Client: My target is a CesT family type III secretion system chaperone from Mailhella. How does my 71-residue minibinder sit on it?

Target: MLEHEIEAFGRRIGLESLSFSPEGLVRLDIANIGSFYLEKAEDNGRGEILAYLSAPLPEHDTAAVRRLLALCDYRRGLPMPLAAGFFSGRGMLLTRMEEEKVTAASLENALRFLADLMHGA

Starting design: MLFSKKDMLRFINRLVAESDDEPVVVIGFYDEDKEDGYYTILVIHKKNGKIISIEEYDEEGDDEFLLLRLR

Co-folded model of the target and the binder:
Amino acid sequence: MLEHEIEAFGRRIGLESLSFSPEGLVRLDIANIGSFYLEKAEDNGRGEILAYLSAPLPEHDTAAVRRLLALCDYRRGLPMPLAAGFFSGRGMLLTRMEEEKVTAASLENALRFLADLMHGA
Amino acid sequence: MLFSKKDMLRFINRLVAESDDEPVVVIGFYDEDKEDGYYTILVIHKKNGKIISIEEYDEEGDDEFLLLRLR
């Protein structure tokens, strides 16, 4: 059940009573990682969860942007789908999960996936 | 595995909400219905929290153009 898994994810990272807002959004500002979001969405009557990570990118170094662009082309090499967006001094990465397959562990995996890609691990 | 059009609109809205009044660049994703490339580049111009224009570019060979837009 999605609400249970969100609460369990919150407890794994030290938060009590984590839940979606009325708009279907969770926002977490995580030190040294960035701003992590979970958004409830629907596609063709099936629930999905969008996960985003926003973080600063070096303003004078285009290498990070080029690296993330190359990763968006990696159709078979990534365990989760990836989209990237950029604005002045920051990047944002997007992945998605099927709601029915979401667990606290898969949410942690999504956070780690986006954080590792954003920071070059 | 792929993002729907709705997913990408949600992403765009989140990016626009997080940006100041500067161009927001949305970069691509694999689109299995396209034969000619692996991502689409959208350059979104925003003013006062509103999208005022969107430019679309082919992903192949456009990396340098994208980098100029990000300045």

Consultant: Its first helix lies across the target's sheet, its first strand pairs with target Ala84 and Phe86, and its second helix meets a target helix around Val65. All structures and outcomes here are computed predictions, untested by experiment. Each variant is compared with the baseline, the best design so far, and is carried forward only if it does better.

Client: Estimate whether Leu15Trp with Glu18Asp, in the first helix, improves, impairs or maintains binding.

Consultant: Likely impairs it. Tryptophan reaches target Tyr37 and Tyr52 but leaves Gly85, and the pose shifts. The shorter aspartate loses glutamate's packing and its hydrogen bond to target Tyr37.

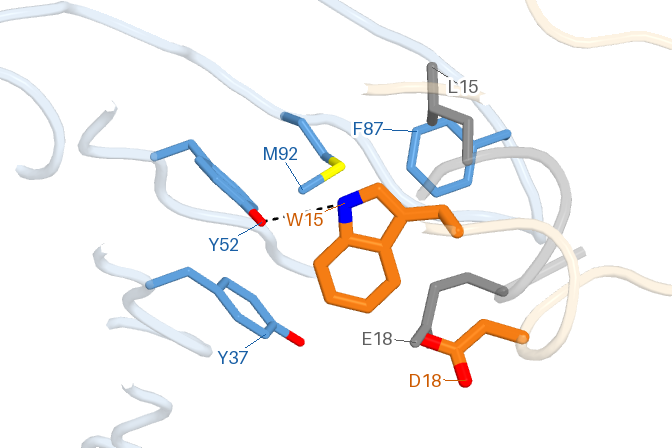
Leu15Trp and Glu18Asp near target Tyr37 and Phe87, with old side chains gray, new ones orange and target residues blue. Dashes in these pictures mark polar contacts in a single prediction; the text follows the consensus of the predictions, so the two can differ.

Client: What is the expected effect of Phe11Leu in the first helix with Asp63Glu in a loop?

Consultant: Much weaker predicted binding, with no reliable pose. Binder Phe11 normally sits among target Tyr52, Ala83, Ala84, Met92 and Leu94, while binder Asp63 hardly meets the target. Leucine may underfill that hydrophobic patch.

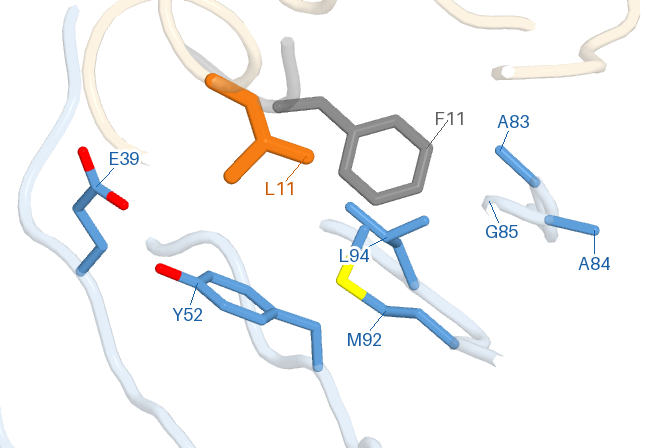
Phe11Leu among target Tyr52, Met92 and Leu94.

Client: How does Phe11Leu with the loop substitution Gly37Tyr change binding?

Consultant: It is predicted to erode it severely, leaving the placement uncertain. Binder Gly37 makes a backbone hydrogen bond to target Arg75 in the baseline, so either substitution could be disruptive.

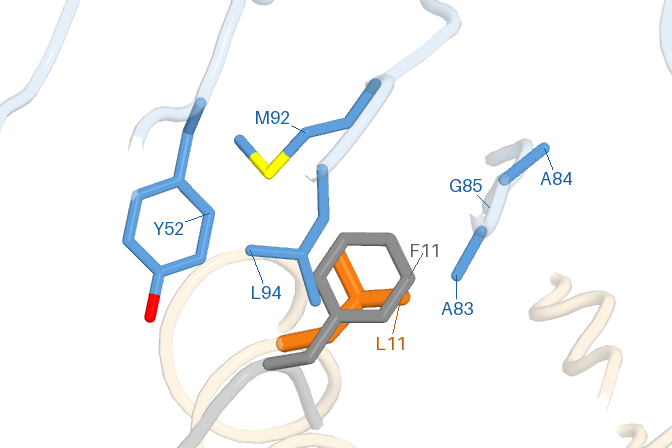
Phe11Leu beside target Ala83, Ala84 and Gly85.

Client: Does Arg10Glu with Phe11Leu, both in the first helix, improve, impair or maintain binding?

Consultant: Likely impairs it greatly, and no convincing pose emerges. Besides removing the ring, this replaces arginine's salt bridge to target Glu39 with a potentially repulsive negative charge.

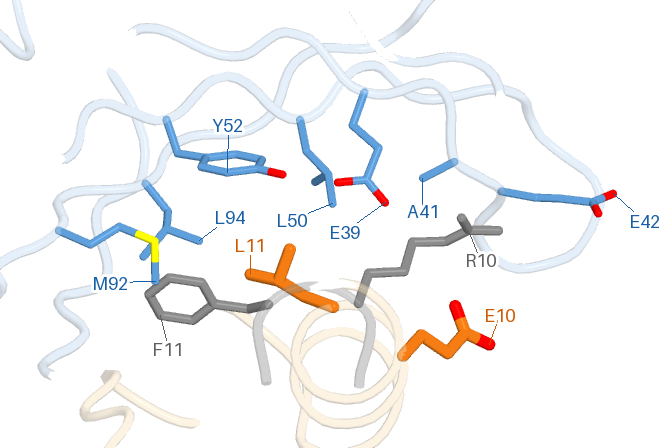
Arg10Glu and Phe11Leu near target Glu39 and Tyr52.

Client: What should I expect from Pro23Lys in a loop with Leu70Phe in the second helix?

Consultant: Diminished binding is expected. Lysine adds a hydrogen bond to target Ser88, and phenylalanine trades target Val65 for Glu59 while keeping Phe86. The pose shifts, and binder Asp7 and Arg10 leave target Leu50, which may outweigh the new bond.

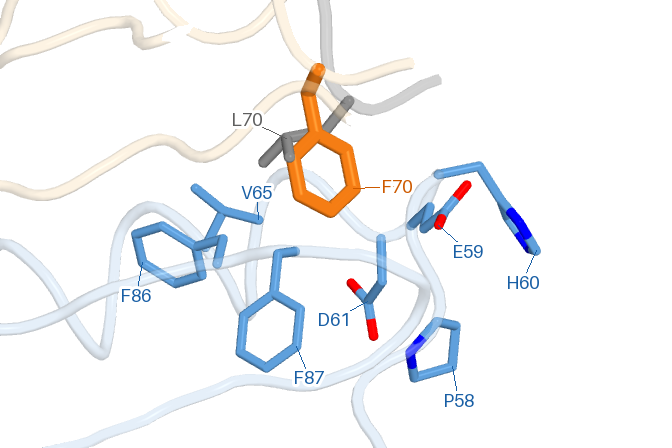
Leu70Phe near target Glu59, Val65 and Phe86.

Client: Explain briefly how Phe3Val in the opening loop with Leu15Met changes binding.

Consultant: It erodes predicted binding. Methionine keeps leucine's partners, but valine holds only target Pro81 and Leu82, losing Ala83, Leu94, Thr95 and Arg96. It seems too small to span this surface.

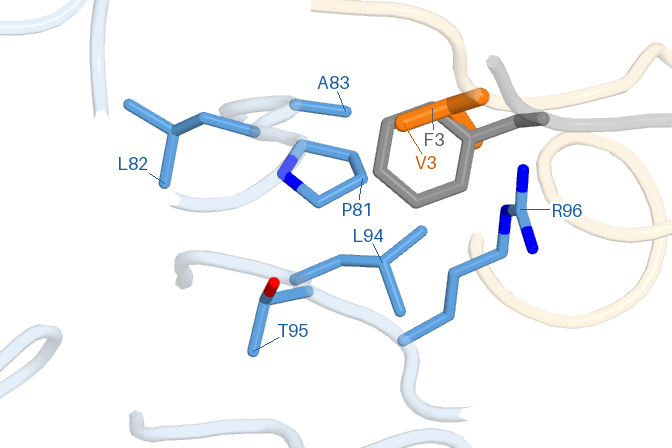
Phe3Val beside target Pro81, Leu82 and Leu94.

Client: Estimate the effect of Ile27Pro in the first strand with Tyr38Ser in a loop.

Consultant: Likely impairs binding. Proline keeps isoleucine's packing but loses the backbone hydrogen bond to target Ala84, plausibly because it has no amide hydrogen. Binder position 38 makes no lasting contact either way.

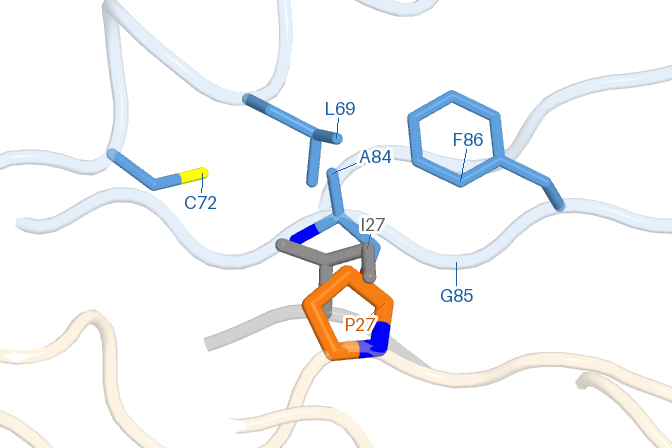
Ile27Pro beside target Ala84 and Phe86.

Client: What is expected of Leu2Lys in the opening loop with Glu18Leu?

Consultant: Little effect on predicted binding. Lysine gains a backbone hydrogen bond to target Arg96, while the new leucine keeps only target Phe87. Glutamate's hydrogen bond to target Tyr37 appears dispensable, or its loss is offset.

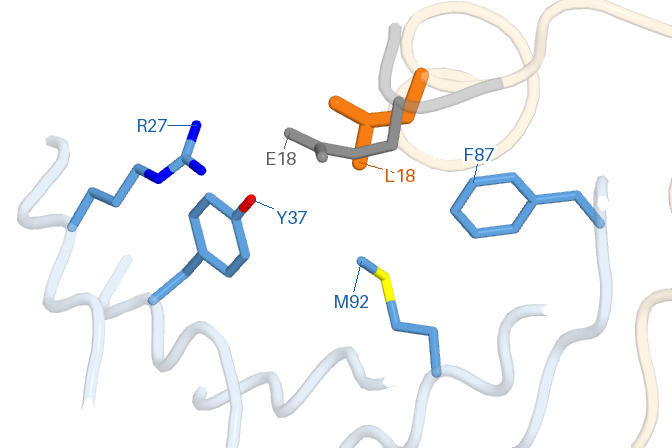
Glu18Leu near target Tyr37 and Phe87.

Client: How does Arg10Trp with Phe11Gln alter binding?

Consultant: It is predicted to erode it sharply, with no dependable pose. Tryptophan cannot form arginine's salt bridge, and polar glutamine probably suits the hydrophobic patch poorly.

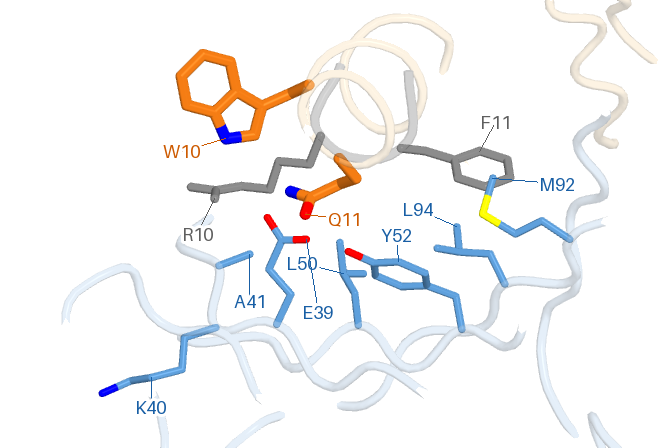
Arg10Trp and Phe11Gln near target Glu39, Leu50 and Tyr52.

Client: Does Glu22Asn in a loop with Leu70Ala improve, impair or maintain binding?

Consultant: Likely maintains it. Binder Glu22 only brushes target Ser88, and asparagine makes no lasting contact. Alanine gives up leucine's packing against target Val65 and Phe86, which therefore seems nonessential.

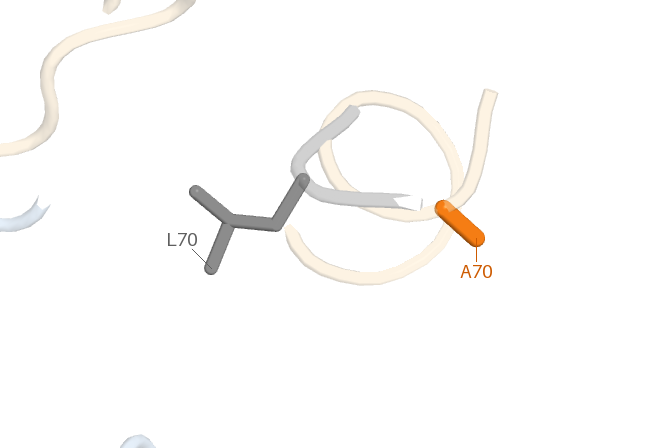
Leu70Ala, with the old binder laid onto the new pose.

Client: What is the expected effect of Phe3Trp with Glu18Tyr?

Consultant: Expected to diminish binding. Tryptophan keeps phenylalanine's partners and adds a hydrogen bond to the backbone of target Leu82, but tyrosine exchanges target Tyr37, Phe87 and Met92 for Leu25. The pose shifts, perhaps to accommodate the extra bulk.

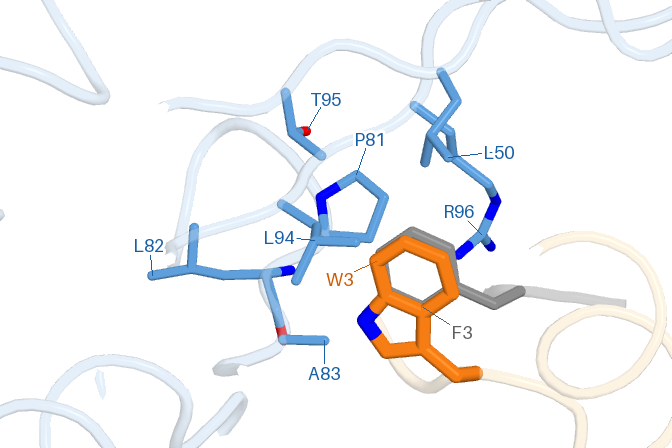
Phe3Trp beside target Leu82, Leu94 and Arg96.

Client: What does Phe3Glu with Met8Gln, in the first helix, do?

Consultant: It badly erodes predicted binding, and the pose becomes unreliable. Both original side chains rest on target Ala83, in a largely nonpolar area that probably disfavors charged or polar replacements.

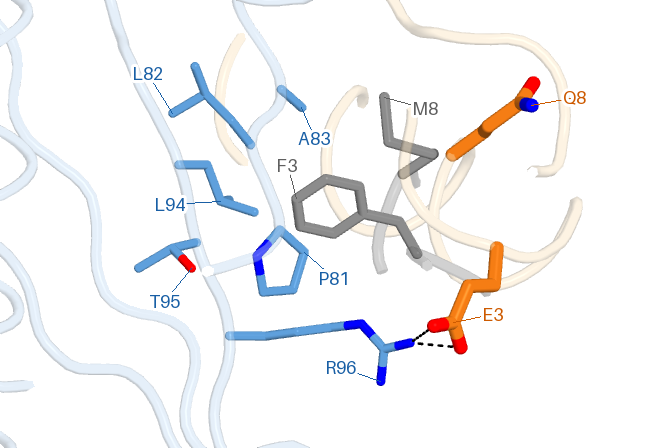
Phe3Glu and Met8Gln near target Pro81, Ala83 and Leu94.

Client: Estimate the effect of Tyr30Thr in the first strand with Glu64Gln in a loop.

Consultant: Likely maintains binding. Tyrosine's contact with target Arg75 and glutamate's salt bridge to target Arg66 both disappear. New packing by binder Ile27 and Phe29, on target Cys72 and Tyr74 respectively, may compensate.

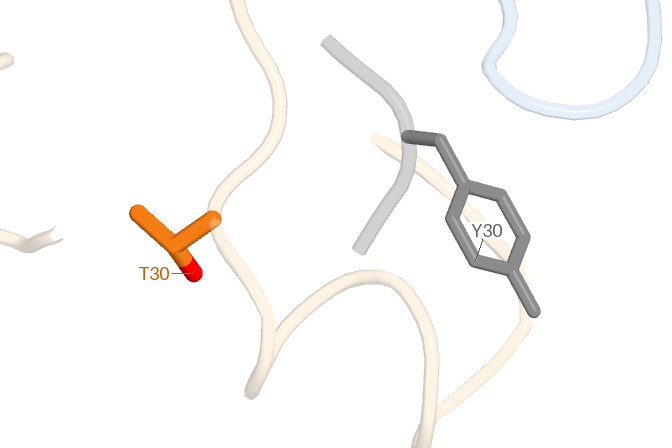
Tyr30Thr, with the old binder laid onto the new pose.

Client: What should I expect from Lys6Gln in the first helix with Phe11Leu?

Consultant: Greatly diminished binding is expected, with no trustworthy pose. Binder Lys6 only grazes target Glu42. Phe11Leu fares this way with four different partners, which implicates it, although it never appears alone.

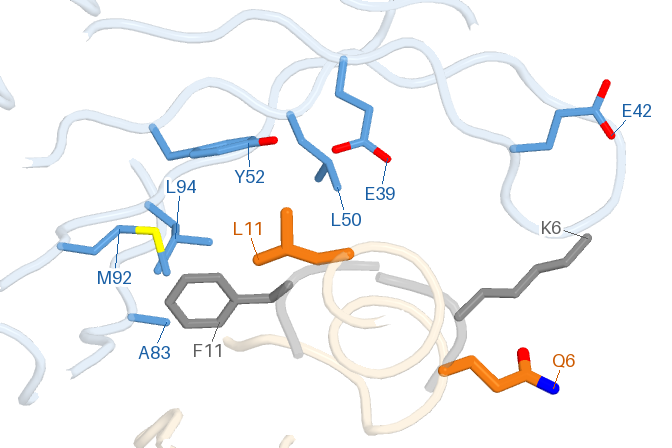
Lys6Gln and Phe11Leu near target Glu42 and Tyr52.

Client: How does Phe11Ile with Pro23Met change binding?

Consultant: It erodes predicted binding, and the pose shifts. Methionine adds contact with target Phe87, but isoleucine touches only target Leu50 and Leu94. Hydrophobicity alone apparently cannot replace the ring's broad coverage.

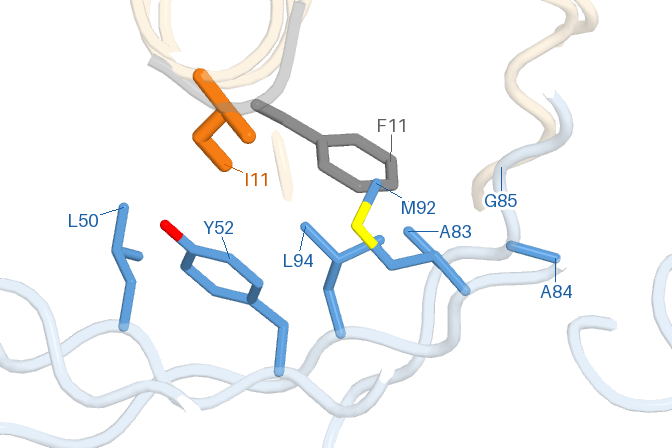
Phe11Ile among target Leu50, Tyr52 and Leu94.

Client: Does Gly28Leu in the first strand with Asp63Tyr improve, impair or maintain binding?

Consultant: Likely maintains it. Leucine, like glycine, only skims the target. Tyrosine lies against target Arg66 and hydrogen bonds to it, but binder Met8 leaves target Ala83, possibly cancelling the gain.

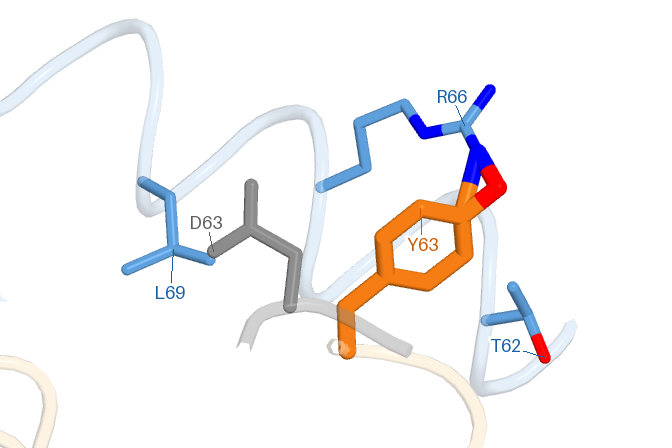
Asp63Tyr near target Thr62, Arg66 and Leu69.

Client: What is the expected effect of Val25Ile in the first strand with Glu64Asp?

Consultant: Expected to enhance binding, so this becomes the baseline. Binder position 25 loses its backbone hydrogen bond to target Phe86, and position 64 its salt bridge, so the local contacts do not explain the gain. Elsewhere, binder Asp36 hydrogen bonds to target Tyr74, and binder Ile41 meets target Leu69.

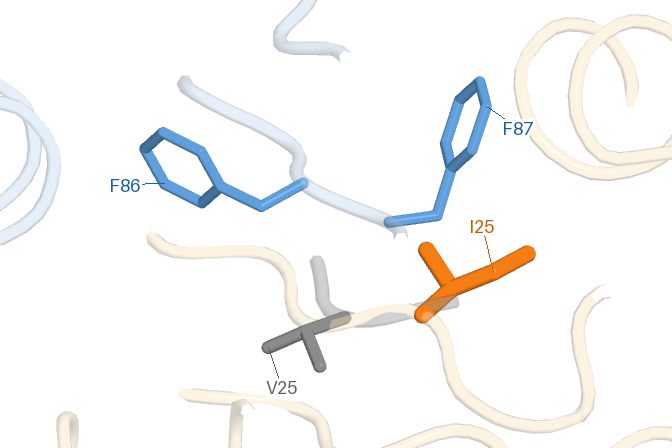
Val25Ile beside target Phe86 and Phe87.

Client: Explain how adding Tyr39Leu in the second strand and Glu60Ile in a loop changes binding.

Consultant: It boosts predicted binding, and both are kept. Leucine settles on target Leu69 and Cys72, where tyrosine only brushes Leu69. Isoleucine rests on target Arg66 and Leu69, where glutamate has no lasting contact. The backbones of binder Gly61 and Asp62 also hydrogen bond to target Arg66, though the Asp36 and Ile41 contacts go. Better nonpolar coverage of this helix probably helps, but neither substitution can be credited alone.

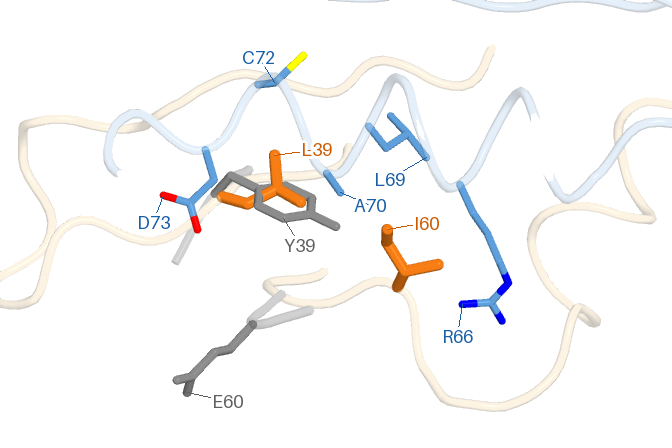
Tyr39Leu and Glu60Ile near target Arg66, Leu69 and Cys72.

Client: Which design is best overall?

Consultant: The one carrying Val25Ile, Tyr39Leu, Glu60Ile and Glu64Asp. It is predicted to bind far better than the start, with a confidently modelled interface.

Final design: MLFSKKDMLRFINRLVAESDDEPVIVIGFYDEDKEDGYLTILVIHKKNGKIISIEEYDEIGDDDFLLLRLR

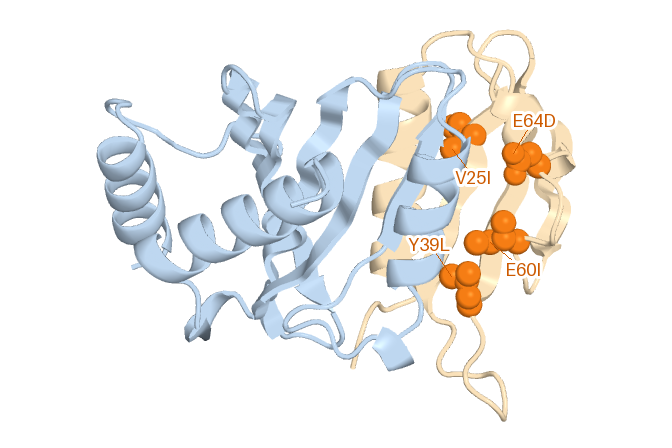
The final complex, with the target pale blue, the binder pale orange and substituted side chains as orange spheres.

Client: What does this target want from a binder?

Consultant: The predictions favor phenylalanine at binder positions 3 and 11, covering the target surface around Ala83 and Leu94, supported by binder Met8 and Leu15. They favor backbone pairing with target Ala84 and Phe86, supplied in the final design by binder Gly28 and Val26. They also favor aliphatic side chains at binder positions 39 and 60 against target Leu69, with nearby loop backbone and binder Asp64 engaging target Arg66.

Binder positions 30 and 70 seem to tolerate smaller side chains. Since substitutions come in pairs, the cautions are inferences: avoid smaller or polar residues at binder positions 3 and 11, proline in the pairing strand, and extra bulk that displaces the first helix.